Student: The target is signal transduction protein TRAP from Mammaliicoccus.

Target sequence: MIIVNAKFEVQDDFIYEYEELVKDLVRDSKQESGNVAYSHFKSTEDENVYLMYEIWEDEQAIASHNNSEHFKYFSSQVKEILNGPLDIKVSQTV

Starting minibinder: MSEENRESLAAIKAFFEEVRSEPVISRRKLLQLLIAIPLLIKKLEEEVEGDPEKQELRRRAEDEIKKMRATEDPEEKLRHAEAAIKILEEIEQ

The predicted pose of the binder on its target:
Amino acid sequence: MIIVNAKFEVQDDFIYEYEELVKDLVRDSKQESGNVAYSHFKSTEDENVYLMYEIWEDEQAIASHNNSEHFKYFSSQVKEILNGPLDIKVSQTV
Amino acid sequence: MSEENRESLAAIKAFFEEVRSEPVISRRKLLQLLIAIPLLIKKLEEEVEGDPEKQELRRRAEDEIKKMRATEDPEEKLRHAEAAIKILEEIEQ
């Protein structure tokens, strides 16, 4: 299994819009057959920082996710409201 | 207003008319307006520098977006989006 941790830093002016966008992303990503977990967390220390915790069965499941309509829509809408590039860490379970 | 920002405003106006013309106001499309309009307002900050009248117009457009964000009524959201767009048209002139 593959663990993905994606960290999002959102521009302060767009917190409402980001949180609305990400609700749809979480709902739809959890319905993907190769998804084991897809959870969204808000930092208690920084009001504009979020973590997406994902577990996928394999690399093909991740590729399918990256090509999904719901991920492409989310990515297209958030690209200009983030404070910089995504911080993504990928790990494998033993 | 720069050519790029004029094109952005034209695209926003066309999309707004699409949303208004539909029999049911789409939540997804309202959210797209809530992103596109403030991004243009932000880009205009440098273009209105040194112009107090246009700076006030930009601030009023931001206030309409805050009102659009605050209401849960889709028709009220559209009215605030329209108000913001009309203010941006005044800055364009």
């Amino acid at each position: 299994m593959i663990i993905v941790n994606a960290k999002f830093e959102v521009q302060d002016d767009f917190i409402y819009e980001y949180e609305e966008l990400v609700k749809d992303l979480v709902r739809d990503s959890k319905q993907e057959s190769g998804n084991v977990a897809y959870s969204h967390f808000k930092s208690t220390e920084d009001e504009n920082v979020y973590l997406m915790y994902e577990i996928w069965e394999d690399e093909q499941a991740i590729a399918s996710h990256n090509n999904s309509e719901h991920f492409k829509y989310f990515s297209s809408q958030v690209k200009e409201i983030l404070n910089g590039p995504l911080d993504i860490k990928v790990s494998q379970t033993v | 207003m720069s050519e790029e920002n004029r094109e952005s405003l034209a695209a926003i106006k066309a999309f707004f008319e699409e949303v208004r013309s539909e029999p049911v106001i789409s939540r997804r499309k309202l959210l797209q307006l809530l992103i596109a309009i403030p991004l243009l307002i932000k880009k205009l900050e440098e273009e209105v520098e040194g112009d107090p009248e246009k700076q006030e117009l930009r601030r009023r457009a931001e206030d309409e977006i805050k009102k659009m964000r605050a209401t849960e009524d889709p028709e009220e959201k559209l009215r605030h989006a329209e108000a913001a767009i009309k203010i941006l048209e005044e800055i364009e002139q």

Tutor: All structures and binding outcomes here are computed predictions, not measurements.

Student: The first design swaps L31K and L39H into the binder. L31 rests against the target's E17, E20 and L21, and L39 against its F14 and E80. Does the pair leave binding intact?

Tutor: No, it severely impairs predicted binding, and no reliable pose emerges. Polar side chains probably suit these packing sites poorly, though neither swap can be blamed alone.

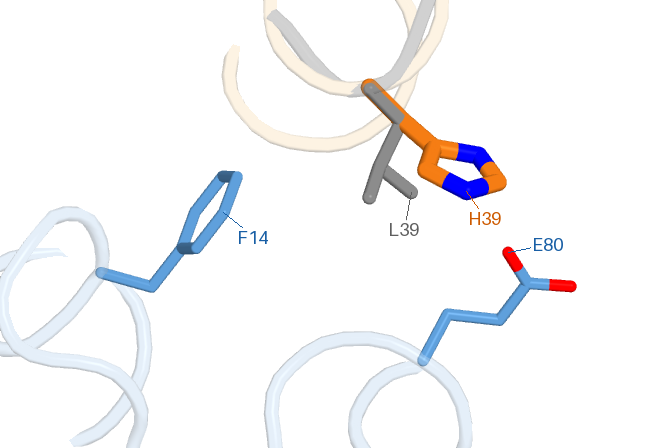
L39H overlaid on the earlier pose near target F14 and E80, with the old side chain gray, the new one orange and target residues blue. These views use one predicted model apiece and draw its polar contacts as dashes; the text counts only contacts that most of the models share.

Student: Binder R27 forms salt bridges with target E20 and D24, while binder R69 lies against target Y16 and pairs with E17. How do R27K and R69F affect the thermodynamic favourability of binding?

Tutor: It is predicted to drop sharply, leaving the binder's placement uncertain. Lysine keeps the charge but shortens the reach, and phenylalanine cannot form a salt bridge, so both may contribute.

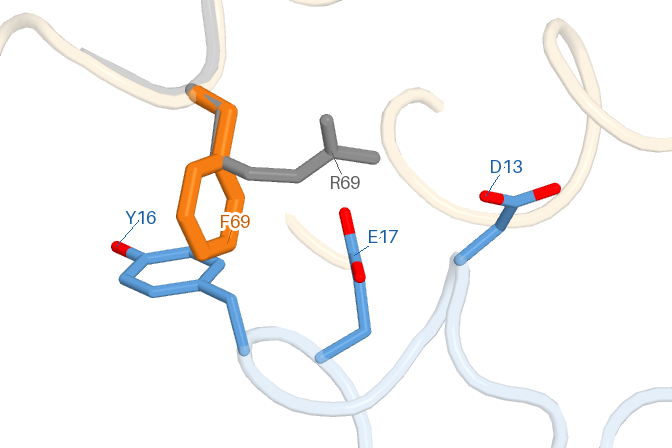
R69F overlaid on the earlier pose near target D13, Y16 and E17.

Student: Would you expect L39T and R69Y to destabilise the complex? They replace the leucine on target F14 and E80 and the arginine on target Y16 and E17.

Tutor: Yes, it is likely much less stable, with no dependable pose. Losing both nonpolar surface and a positive charge is a plausible cause.

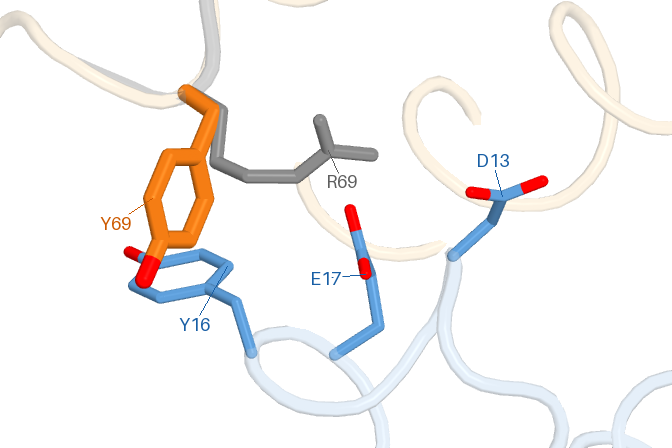
R69Y overlaid on the earlier pose beside target D13, Y16 and E17.

Student: Should I prioritize V19I with Q32E? Binder V19 has no lasting target contact, and Q32 leans on the target's Y73 and Q77.

Tutor: Yes, predicted binding rises, and this becomes the working design. E32 keeps that packing and adds a hydrogen bond to target Y73, while binder R28 switches its salt bridge from target E69 to D24. I19 stays off the interface. A carboxylate accepts hydrogen bonds well, which may explain the gain, but the swaps are not separated.

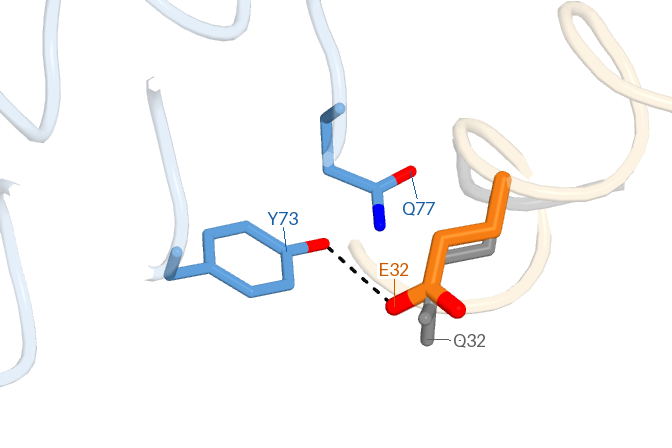
Q32E with target Y73 and Q77.

Student: Next come R28I, L31F and R69A. R28 touches target D24 and Y73, L31 touches target E17, E20 and L21, and R69 touches target Y16, E17 and the D13 backbone. If built, would this beat the working design?

Tutor: Probably not; it is predicted to fall far short and has no trustworthy pose. Lost salt bridges, crowding by the aromatic ring, or both could be responsible.

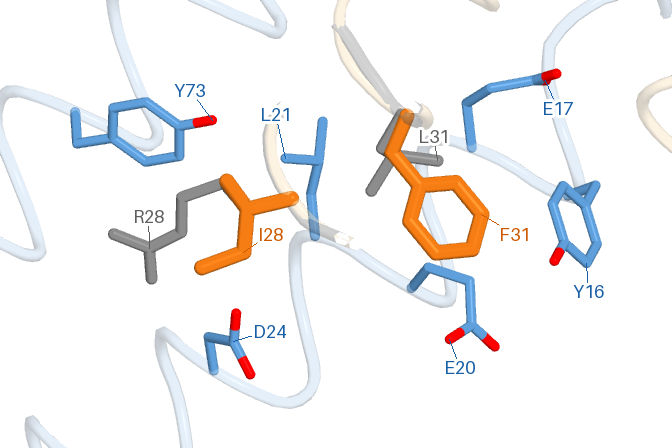
L31F and R28I overlaid on the earlier pose near target E17, E20, L21, D24 and Y73.

Student: Binder E62 makes no consistent contact with the target. Does E62K leave binding intact?

Tutor: Yes, and it improves predicted binding, so it joins the working design. K62 has no steady partner either, and binder R28 loses its bridge to target D24, so the contacts don't explain the gain. A more positive binder may suit this acidic face.

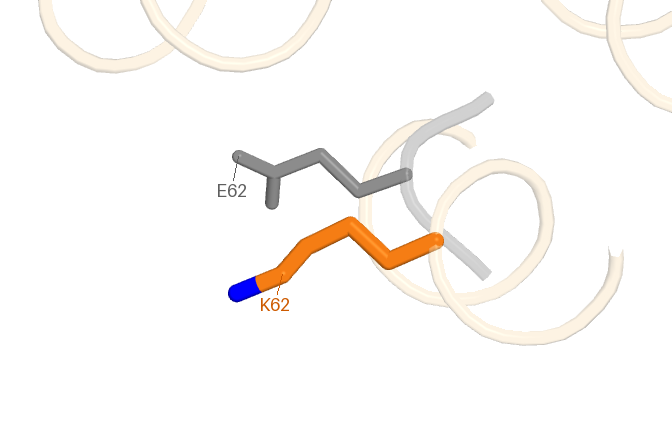
E62K, with no target residue close enough to draw.

Student: How do E7Q, I35T and E53A affect the favourability of binding? Of the old residues, only I35 touches the target, at E17.

Tutor: It goes down in the prediction. T35 only grazes target F14, E17, L21, Q77 and I81, binder L39 gains contact with I81, and Q7 and A53 stay clear. Looser packing may cost something in this setting, but the two charge changes could also matter.

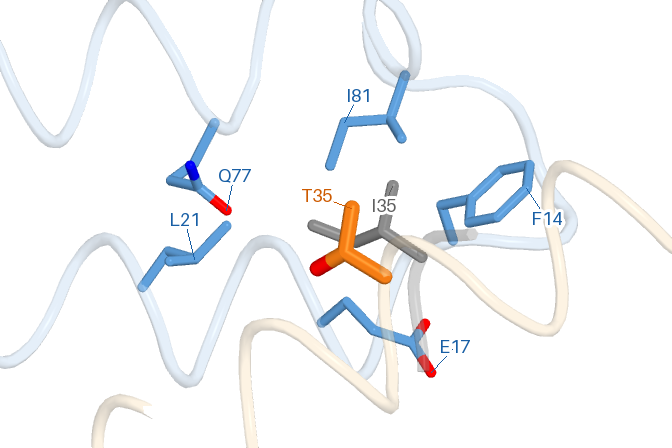
I35T with target F14, E17, L21, Q77 and I81.

Student: E3L, E45K and E49A replace glutamates with no regular target contact. Would you expect a destabilised complex?

Tutor: No, its stability likely stays about the same. The new residues find no partners, which suggests that added positive charge does not help just anywhere.

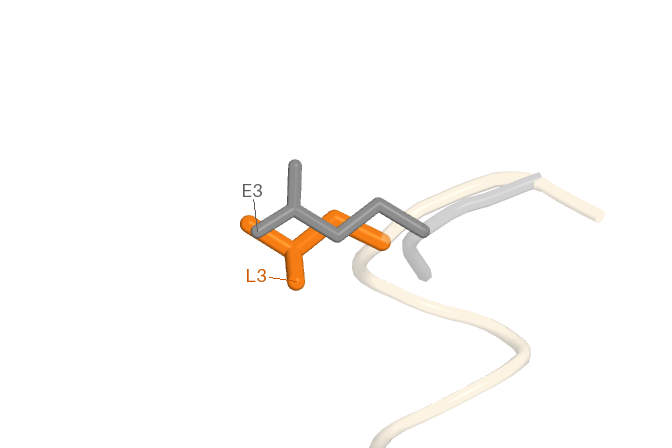
E3L, with no target residue nearby.

Student: Should I prioritize R27Y with R28L? R27 bridges to target E20 and D24, and R28 lies against target Y73.

Tutor: No, deprioritize it; predicted binding falls steeply. Y27 packs against target E20 and hydrogen-bonds to it, L28 only brushes target L21, D24 and Y73, and binder L34 loses contact with target Y16. Neutral side chains seem poor substitutes for the arginine pair beside this acidic patch.

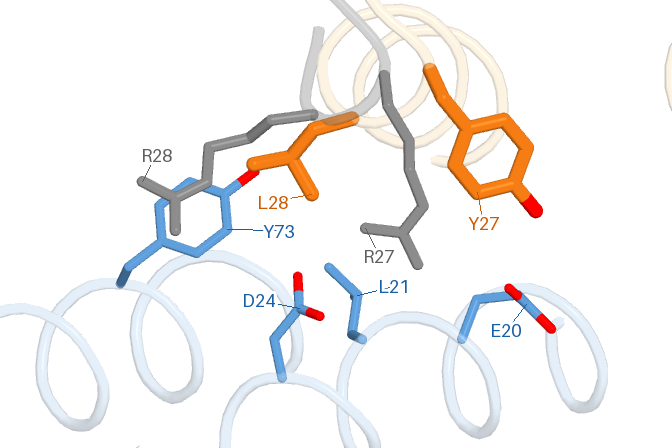
R27Y and R28L with target E20, L21, D24 and Y73.

Student: Binder I35 sits on target E17, and binder K42 hydrogen-bonds to target Q11. If built, would I35V with K42S beat the working design?

Tutor: Probably not; it is expected to fall short. V35 still meets target E17, but S42 loses touch with the target. Binder L39 gains target I81, and binder K43 pairs with target E80, apparently too little to offset the shorter side chains.

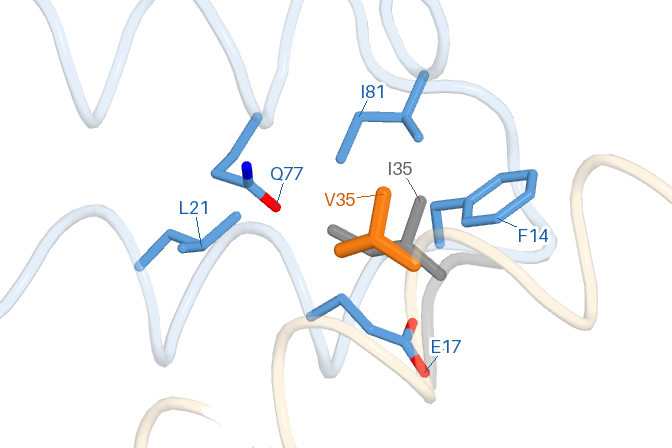
I35V with target F14, E17, L21, Q77 and I81.

Student: Do I35T, P38G and E72D leave binding intact? I35 contacts target E17, P38 rests on target F14, and E72 sits in a binder loop without a steady target partner.

Tutor: Yes, and predicted binding improves greatly, so all three enter the working design. T35 lightly touches target F14, E17 and I81, G38 skims F14, and binder K62 now forms a salt bridge with target D13. Removing proline from the second helix may let the binder settle differently. I35T also appears in an earlier losing design, so context seems important, and no single swap earns the credit.

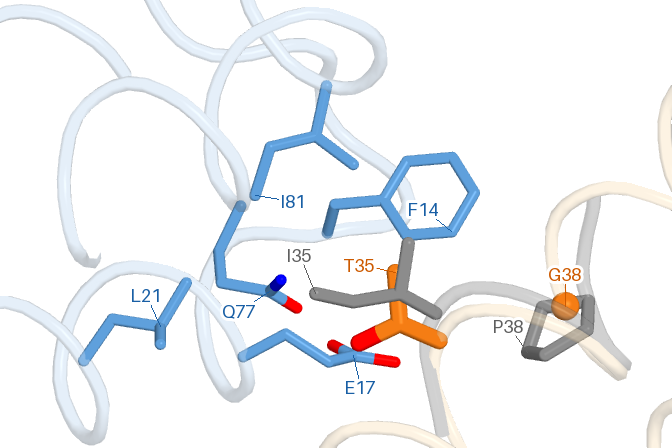
I35T and P38G with target F14, E17, L21, Q77 and I81.

Student: Binder R69 hydrogen-bonds to the target's D13 backbone, lies on its Y16 and bridges to its E17. How does R69K affect the favourability of binding?

Tutor: It is essentially unaffected in the prediction, and the working design keeps arginine. K69 preserves those contacts, though binder E32 slips off target Q77. Either long, positive side chain appears to serve.

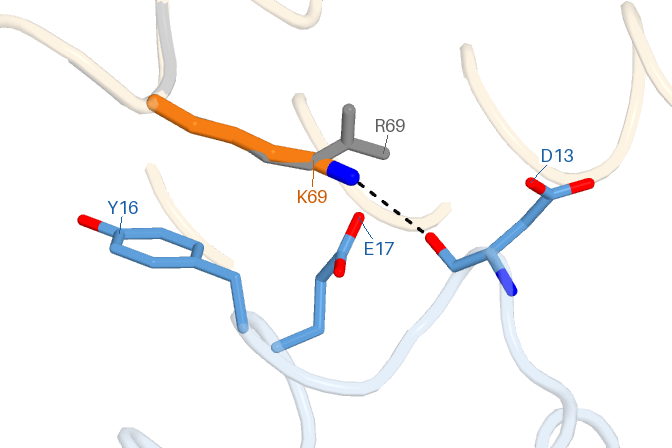
R69K with target D13, Y16 and E17.

Student: Would you expect R69I, replacing that same arginine on target D13, Y16 and E17, to destabilise the complex?

Tutor: Yes, it is likely destabilised. I69 retains target Y16 but loses the salt bridge and backbone hydrogen bond, and binder K77 loses its hydrogen bond to Y16. Set beside the lysine result, this suggests that packing alone cannot replace the polar contacts.

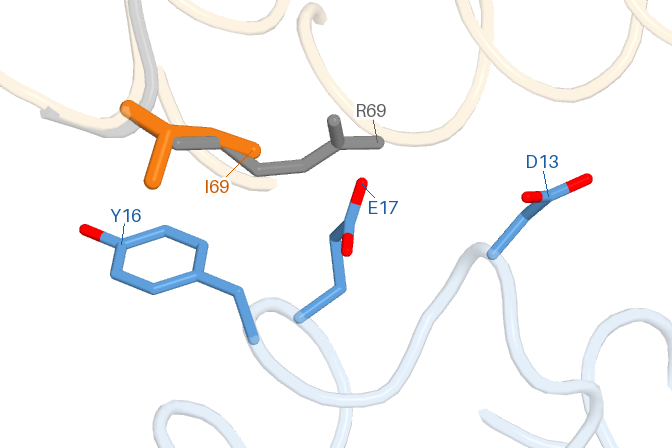
R69I with target D13, Y16 and E17.

Student: Should I prioritize L34K, T35S and K42M? L34 presses on target Y16 and E17, T35 grazes target F14, E17 and I81, and K42 now just brushes target Q11, D13 and F14.

Tutor: No, predicted binding falls a long way, and no convincing pose remains. A charge at the leucine's packing site is one suspect, but the other swaps may share the blame.

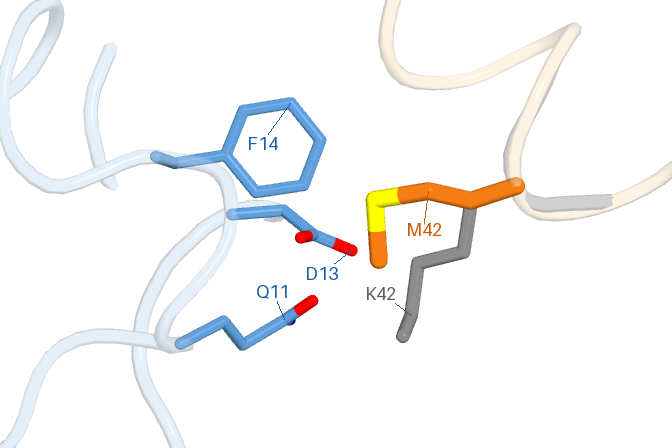
K42M overlaid on the earlier pose near target Q11, D13 and F14.

Student: E3L, K86R and E90Q change residues with no lasting target contact. Would that variant beat the working design?

Tutor: Probably not; they are predicted to be about even. The replacements also stay off the interface, which is presumably why.

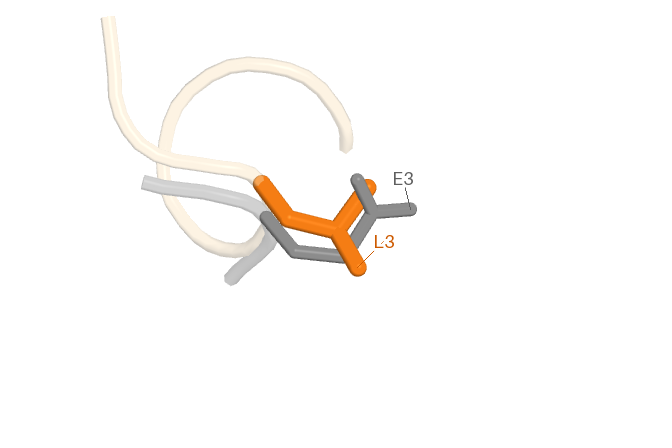
E3L, with no target residue in range.

Student: Binder E76, in the fourth helix, also lacks a steady target partner. Does E76A leave binding intact?

Tutor: Yes, predicted binding is essentially untouched. Alanine gains no contact, so this side chain seems to matter little, and the working design stays as it is.

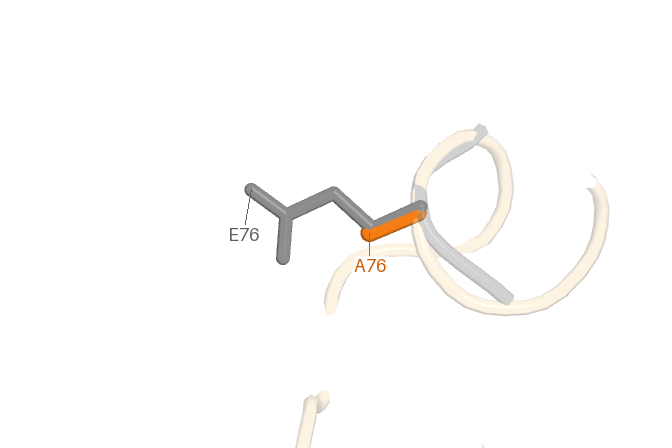
E76A, with no target residue close by.

Student: How do L39K, K42I and R69F affect the favourability of binding? L39 rests on target F14 and E80, K42 skims target Q11, D13 and F14, and R69 holds target D13, Y16 and E17.

Tutor: It is predicted to plunge, and the binder cannot be placed reliably. Putting a charge against target F14 while giving up the bridge to E17 could explain it.

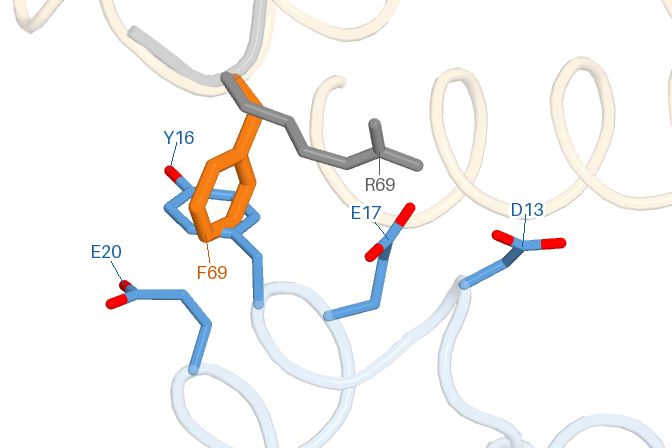
R69F overlaid on the earlier pose near target D13, Y16, E17 and E20.

Student: Which design is best overall?

Tutor: The one carrying V19I, Q32E, I35T, P38G, E62K and E72D. It is predicted to bind far better than the start, with a confidently modelled interface.

Final sequence: MSEENRESLAAIKAFFEEIRSEPVISRRKLLELLTAIGLLIKKLEEEVEGDPEKQELRRRAKDEIKKMRATDDPEEKLRHAEAAIKILEEIEQ

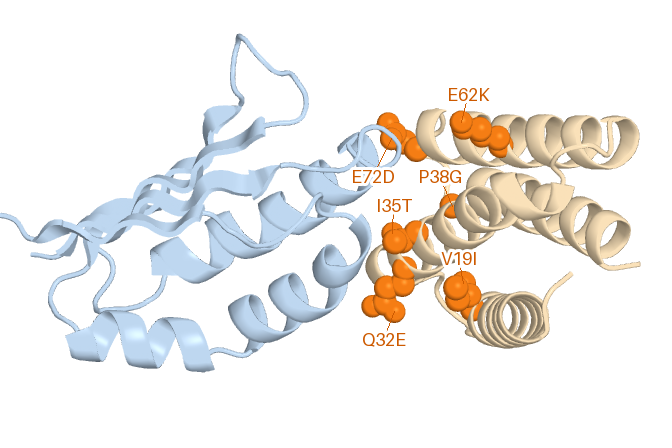
The final complex, with the target pale blue, the binder pale orange and side chains that differ from the start as orange spheres.

Student: What does this target want from a binder?

Tutor: The predictions favor nonpolar packing flanked by charged contacts. On the binder's second helix, L31 covers target E17, E20 and L21, L34 meets target Y16 and E17, and L39 meets target F14 and E80. Glutamate at binder position 32 hydrogen-bonds to target Y73 and leans on Q77.

They also favor long, positive side chains: binder R28 pairs with target D24, K62 with target D13, and R69 with target E17, where lysine does about as well. Binder K77 hydrogen-bonds to target Y16. Threonine at binder position 35 and glycine at 38 are favored as a set with E72D.

Avoid an uncharged residue at binder position 69. The other warnings come from combined swaps, so they are less certain: avoid polar or charged replacements for the three leucines, and avoid neutralising binder R27 and R28 together, even though R27 is not among the final design's main contacts.